# Editing a nanobody against a Sphingomonas GAF domain-containing protein

Target: MSISFYSVASKPDNESDREKSIARTGILAEPHQEKFHSILDCVRGALHARAAAITIVYQDSTYLVSALGFDAGIYKRSSSLCAHTILSPDSLTVVPDTAADERFAGNPYVDTIEGIRFYIAAPLLDENGAALGALCAFDQKAREVVTEEDRAVLWELKIKAEAIVNSIRGDGEEIPKETLVAPTGVSEAER

Starting nanobody, numbered sequentially like the target: QVQLVESGGGLVQPGGSLRLSCAASGITGKVLAVGWYRQAPGKQRELVARSYGDILTVYADSVKGRFTISRDNDKSTVYLQMNSLKPEDTAVYYCNIRTIDERTDDVSDSWGQGTQVTVSS

Computed backbone of the complex, before any changes:
Amino acid sequence: MSISFYSVASKPDNESDREKSIARTGILAEPHQEKFHSILDCVRGALHARAAAITIVYQDSTYLVSALGFDAGIYKRSSSLCAHTILSPDSLTVVPDTAADERFAGNPYVDTIEGIRFYIAAPLLDENGAALGALCAFDQKAREVVTEEDRAVLWELKIKAEAIVNSIRGDGEEIPKETLVAPTGVSEAER
Amino acid sequence: QVQLVESGGGLVQPGGSLRLSCAASGITGKVLAVGWYRQAPGKQRELVARSYGDILTVYADSVKGRFTISRDNDKSTVYLQMNSLKPEDTAVYYCNIRTIDERTDDVSDSWGQGTQVTVSS
């Protein structure tokens, strides 16, 4: 047991609708890593970032369903940076320096050797506007500035990522949680 | 070691065209982006065009519709087609290639030495 000095994200008001939407999709039911790799490389190139990921925030976990430069897998929601991004479905989360942000300073993924210092994310929306997770980029080196061009490029890439996610949802009917397939990687990585 | 050599610059009349080439050699990482920047005397280097794989291409507002970035992967060459040139396009043009070292995930930029473009009546 430890005392946290960072902000644990609350659940959004539409959490029940979010969970129903995610449960109906195939996004967590089978591996999808390769489908997103081209977009993730574009994110890394556009933001000059070592790492990028597609995340889905579901119940007590954040699923990195695809990642480059960081391990895909299942992570705790309570320490997830993307758990904050889903709270603002209409905007980017832009954090030039996580150590200087009240939400993230002291977070286990920030306050460690080679921790996350730069974080930027766009919410991934379903067809009803519910934020299921995020398209994010992050790096060990903080930024002095994040330009409007950086923001615009990430927003365009999030739209392309949503198209892929929505193609997985094409059936609209999904088997309950017990059929979910965990992404590859370490499910208890980095706290 | 990555080396980038620009060519195709020169003197051209307003309304003319030029095609810049950037020959790349020694690339050891994965190419994430290719681009062209320019710098006029007394000004900061500015983005002209940048392509992120086959996914996204970005142009400066001042060149949209006039300039086109392209590449030939077989020749490891990046191009900038510049049409309807204006005196304001006068600058040194620099090629940029952004790579990632797949072993370390380090993202790096490589730059050419530049090629002069002068648009003068």
């Amino acid at each position: 047991m430890s005392i946290s000095f960072y902000s644990v994200a609350s659940k959004p008001d539409n959490e029940s609708d979010r969970e129903k939407s995610i449960a109906r999709t195939g996004i967590l039911a089978e591996p999808h890593q390769e489908k997103f790799h081209s977009i993730l490389d574009c994110v890394r190139g556009a933001l000059h970032a070592r790492a990028a990921a597609i995340t889905i925030v579901y119940q007590d976990s954040t699923y990195l369903v695809s990642a480059l430069g960081f391990d895909a897998g299942i992570y705790k929601r309570s320490s997830s940076l993307c758990a904050h991004t889903i709270l603002s479905p209409d905007s980017l989360t832009v954090v030039p320096d996580t150590a200087a942000d009240e939400r993230f300073a002291g977070n286990p993924y920030v306050d460690t050797i080679e921790g996350i210092r730069f974080y930027i994310a766009a919410p991934l929306l379903d067809e009803n506007g519910a934020a299921l997770g995020a398209l994010c980029a992050f790096d060990q080196k903080a930024r002095e500035v994040v330009t409007e061009e950086d923001r615009a490029v990430l927003w365009e890439l999030k739209i392309k990522a949503e198209a892929i996610v929505n193609s997985i949802r094409g059936d609209g009917e999904e088997i309950p949680k017990e059929t979910l397939v965990a992404p590859t990687g370490v499910s208890e990585a980095e706290r | 070691q990555v080396q980038l050599v620009e060519s195709g610059g020169g003197l051209v009349q307003p309304g003319g065209s030029l095609r810049l080439s950037c020959a790349a050699s020694g690339i050891t990482g994965k190419v994430l982006a290719v681009g062209w920047y320019r710098q006029a005397p007394g000004k900061q280097r500015e983005l002209v065009a940048r392509s992120y794989g086959d996914i996204l291409t970005v142009y400066a507002d001042s060149v949209k519709g006039r300039f086109t970035i392209s590449r030939d992967n077989d020749k490891s060459t990046v191009y900038l087609q510049m049409n309807s040139l204006k005196p304001e396009d006068t600058a040194v043009y620099y090629c940029n290639i952004r790579t990632i070292d797949e072993r370390t995930d380090d993202v790096s930029d490589s730059w050419g030495q530049g090629t002069q473009v002068t648009v003068s009546s």

All structures and binding effects here, however plausible, are computed rather than measured.

## L32D/L56N

Problem. In the nanobody, L32 of CDR1 rests against target D41, R44 and G45, and L56 of CDR2 against target V153. What happens when both turn polar?

Solution. The mutant is a far poorer predicted binder, with no reliable pose. An acid near target D41 and an amide against V153 could each be unfavorable. The starting design remains the parent sequence.

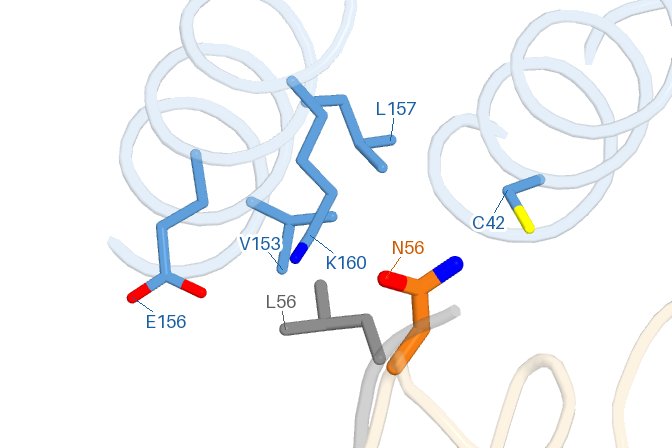
L56N on the parent's pose near target V153, E156 and L157, with the old side chain gray, the new orange and the target blue. Each close-up shows one of several predicted models, with close polar atoms joined by dashes; the text follows the consensus of the predictions, so the two can differ.

## I55L/L56I

Problem. In CDR2, I55 touches target S38, C42 and K160, while L56 touches V153. Does exchanging these isomers matter?

Solution. By the model, this mutant is more likely to bind, and it becomes the parent sequence. L55 additionally reaches target I39 and L157, I56 adds E156 and L157, and binder Y52 gains V153. The pair probably fits this largely nonpolar helical surface more closely, though neither edit is tested alone.

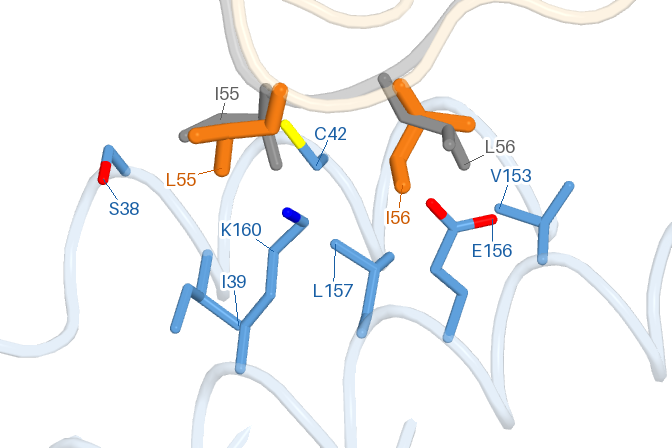
I55L/L56I among target I39, C42, V153 and L157.

## L32F

Problem. Binder L32 lies against target D41, R44 and G45. How does an aromatic ring fare there?

Solution. The result is a poorer predicted binder and is set aside. F32 contacts target C42, G45 and A46. The nanobody's framework picks up target E149, but its K30 loses the salt bridge to D41, suggesting that the larger side chain shifts the whole binder.

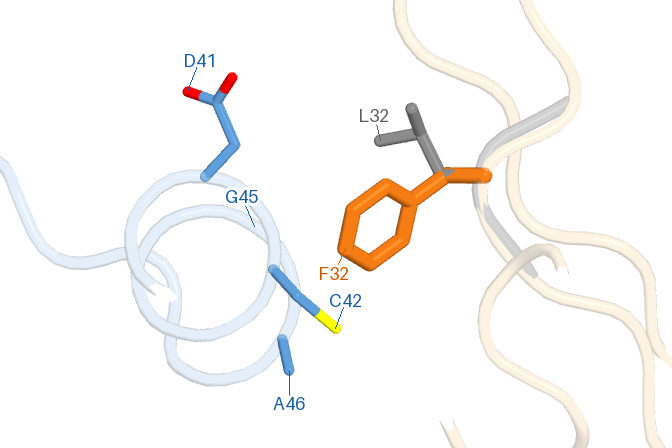
L32F near target D41, C42, G45 and A46, with the old binder laid onto the new pose.

## L32Y/L55V/D105F

Problem. Binder L32 covers target G45, L55 nestles by I39, C42 and L157, and D105 of CDR3 forms salt bridges with R44 and R50. What follows from two rings and a shorter residue 55?

Solution. This mutant is much less likely to bind, by the model, and has no dependable pose. Crowding at 32, reduced reach at 55 and lost charge pairing at 105 are all possible causes. The parent sequence stays.

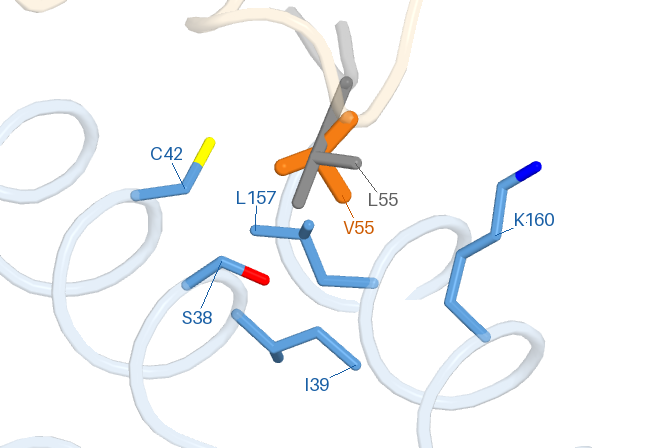
L55V beside target S38, I39, C42, L157 and K160.

## L32P/R98S/V107A

Problem. Binder L32 touches target D41, R44 and G45. In CDR3, R98 hydrogen-bonds to the target's G45 backbone and, like V107, leans on H48. What if all three shrink?

Solution. Predicted binding is about the same, so the parent sequence is retained. P32 keeps target D41 and G45, A107 keeps H48, and S98 only grazes the surface. New contacts, including a backbone hydrogen bond between binder L55 and target K160, may offset the losses.

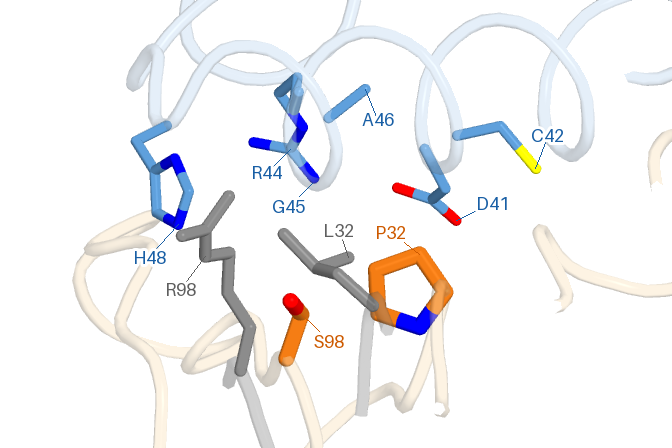
L32P/R98S near target D41, R44, G45 and H48.

## G29D/I100D/D105N

Problem. G29 of CDR1 has no lasting target contact, I100 of CDR3 rests on target R44, and D105 pairs with R44 and R50. How does redistributing negative charge play out?

Solution. By the model, the mutant is less likely to bind, and it is dropped. D100 forms a salt bridge with target R44 but also approaches D41, whose repulsion may outweigh the gain. N105 makes a backbone hydrogen bond with R44 and touches R50 and G69, while D29 makes no stable contact. The individual effects cannot be separated.

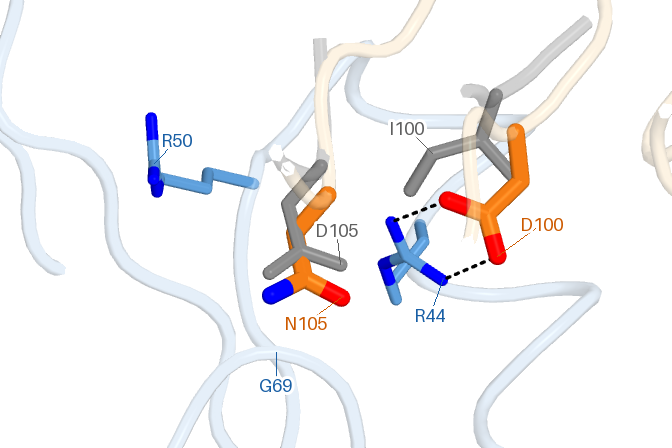
I100D/D105N beside target R44, R50 and G69.

## R98H

Problem. Binder R98 lies along target G45 and H48, hydrogen-bonding to the G45 backbone. What does histidine do in its place?

Solution. This edit alone gives a far poorer predicted binder with no trustworthy pose, and is discarded. Serine was tolerated here alongside other edits, so the lost hydrogen bond may not be the whole reason. The short, rigid ring may also fit badly.

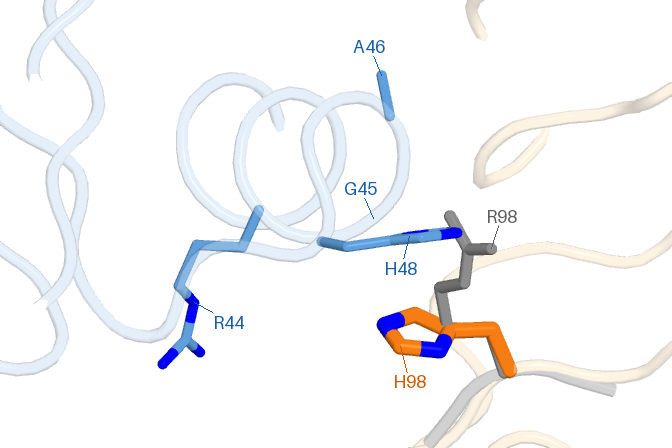
R98H near target R44, G45, A46 and H48.

## Y52M/I100W

Problem. Y52 of CDR2 covers target C42, G45, A46 and V153, while binder I100 meets R44. What is the effect of removing one ring and adding another?

Solution. The mutant is far less likely to bind, by the model, which finds no convincing pose. Methionine may cover the small target residues less well than a flat ring, or tryptophan may crowd R44. Neither edit is kept.

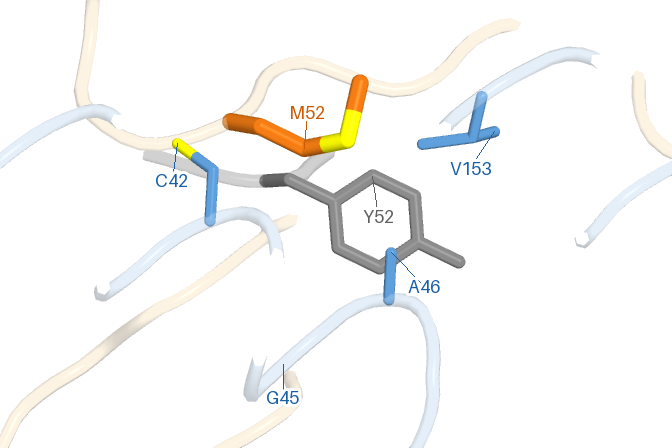
Y52M facing target C42, G45, A46 and V153.

## L32N/V107L

Problem. Binder L32 contacts target D41, R44 and G45, and V107 contacts H48. How do an amide at 32 and a longer chain at 107 compare?

Solution. They make a much poorer predicted binder, leaving the parent sequence in place. N32 retains only target G45, although L107 touches both G45 and H48. Binder I100 loses R44, and D105 loses R50. Weaker packing at 32 or a displaced CDR3 could be responsible.

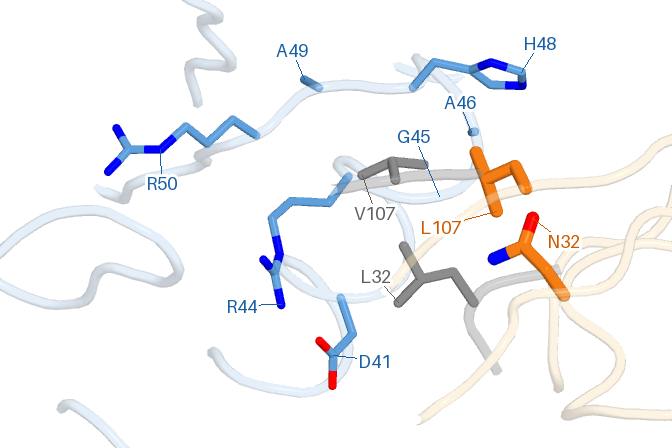
L32N/V107L near target D41, R44, G45, H48 and R50.

## D109S

Problem. In the parent sequence, D109 of CDR3 only brushes target H48. What does serine change?

Solution. By the model, binding is much less likely, and the edit is rejected. S109 also just brushes H48, while binder I56 loses target V153 and CDR3 gains contacts with G69 and H48. These shifts do not explain so large a drop. The aspartate might support the loop's shape.

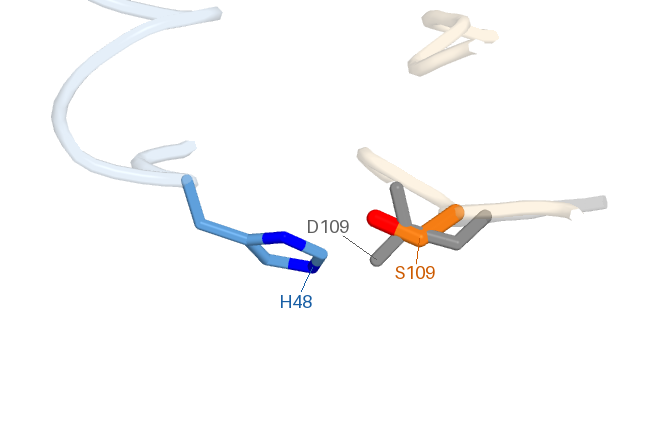
D109S beside target H48.

## L55V/I56N

Problem. Binder L55 touches target S38, I39, C42, L157 and K160, and I56 touches V153, E156 and L157. What comes of shortening one and making the other polar?

Solution. The mutant is a far poorer predicted binder and goes no further. V55 loses target I39 and L157, and N56 loses V153. New hydrogen bonds, from the V55 backbone to target K160 and from N56 to E156, apparently cannot replace that hydrophobic packing.

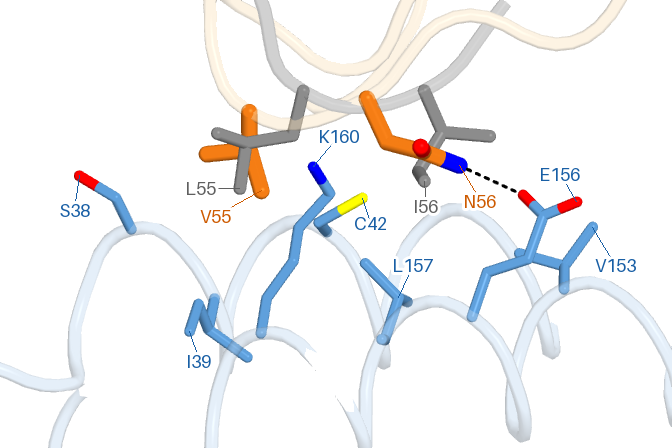
L55V/I56N among target I39, V153, E156, L157 and K160.

## I100V

Problem. Binder I100 rests against target R44. Does one methyl group fewer make a difference?

Solution. It yields a better predicted binder, now the parent sequence. V100 still contacts R44, and binder D105 gains target G69. The smaller side chain may let CDR3 settle more comfortably, though the contacts offer little explanation.

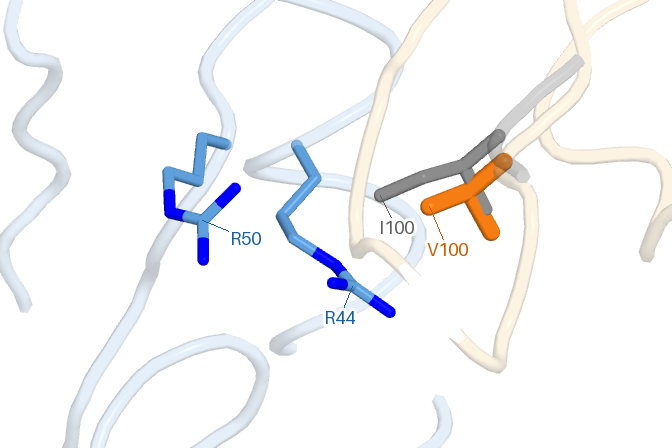
I100V near target R44 and R50.

## S108T

Problem. S108 of CDR3 scarcely reaches target H48. What does an added methyl group do?

Solution. The mutant is about as likely to bind as the parent sequence, by the model, and is not adopted. T108 is just as peripheral, which probably explains the indifference.

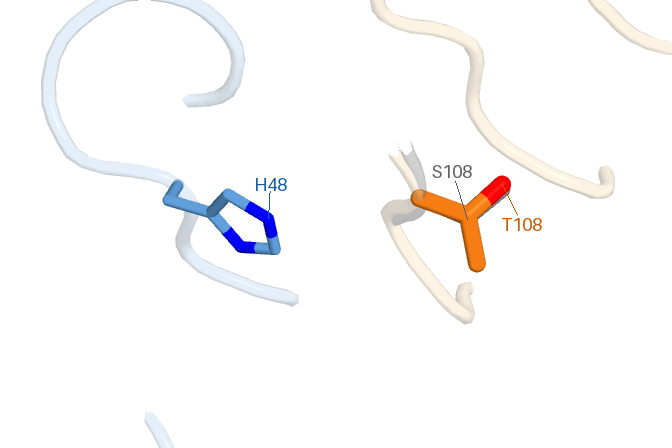
S108T beside target H48.

## G53D/V107I

Problem. G53 of CDR2 grazes target C42, and binder V107 rests on H48. What happens when both grow?

Solution. A poorer predicted binder results, so the parent sequence stands. D53 only skims target S38 and C42. I107 spreads onto R44 and A49 as well as H48, but binder V100 loses R44. The isoleucine may displace V100, or the aspartate may strain CDR2.

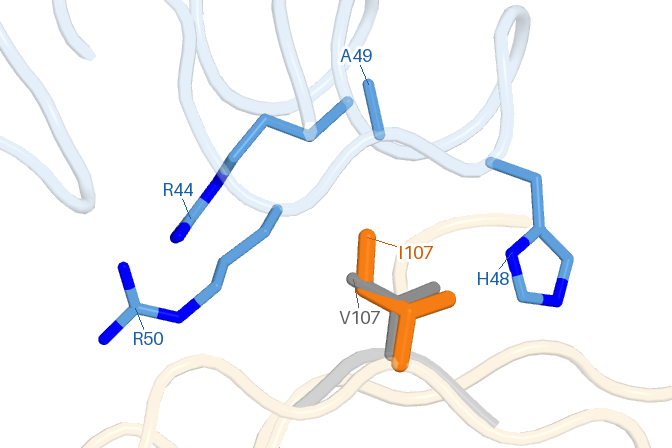
V107I near target R44, H48, A49 and R50.

## A33T/V34T/D105N

Problem. A33 and V34 of CDR1 have no persistent target contact. Binder D105 forms a salt bridge with target R44 and touches R50 and G69. How do two threonines and an amide fare?

Solution. This mutant is more likely to bind, by the model, and becomes the parent sequence. T33 reaches target G45, T34 remains out of contact, and N105 hydrogen-bonds to R44 while keeping R50 and G69. Binder I56 trades target V153 for K160. The added packing may help, but no edit earns sole credit, and D105N also appeared in a poorer predicted binder.

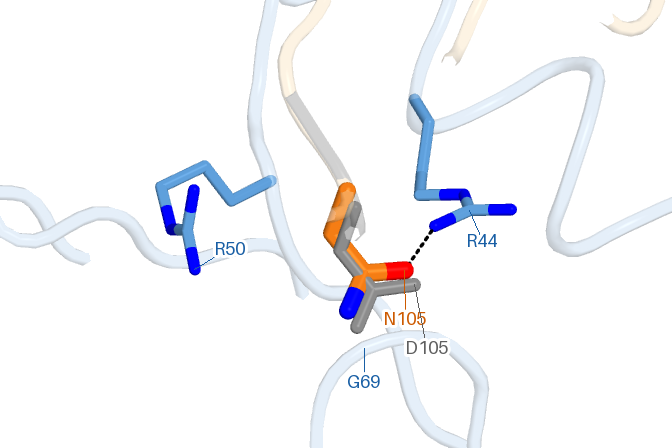
D105N beside target R44, R50 and G69.

## What the target wants

The best design carries A33T/V34T/I55L/L56I/I100V/D105N and is a far better predicted binder than the start, with a confidently modelled interface.

Final nanobody: QVQLVESGGGLVQPGGSLRLSCAASGITGKVLTTGWYRQAPGKQRELVARSYGDLITVYADSVKGRFTISRDNDKSTVYLQMNSLKPEDTAVYYCNIRTVDERTNDVSDSWGQGTQVTVSS

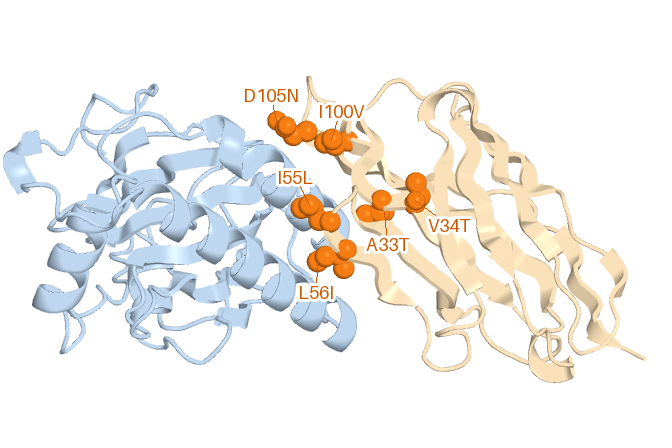
The final complex, with the target pale blue, the binder pale orange and side chains that differ from the start as orange spheres.

The predictions favor hydrophobic CDR2 side chains against the target's helices. Leucine at 55 covers target I39 and C42, isoleucine at 56 meets L157, and Y52 covers C42, A46 and V153. In CDR1, a moderate-sized nonpolar residue at 32 suits target G45, with T33 alongside and K30 pairing with target D41.

In CDR3, they favor R98 reaching the target's G45 backbone, a compact valine at 100 against R44, and a small nonpolar residue at 107 against H48. Position 105 appears to need no charge, since asparagine can hydrogen-bond to target R44, while binder T104 and D106 engage R50. D109 is worth keeping despite its scant contact.

The clearest edits to avoid are L32F, R98H and D109S. With less certainty, because they came in combinations, the predictions also disfavor polar residues at 32 or 56, valine at 55, an acid or large ring at 100, and larger side chains at 107.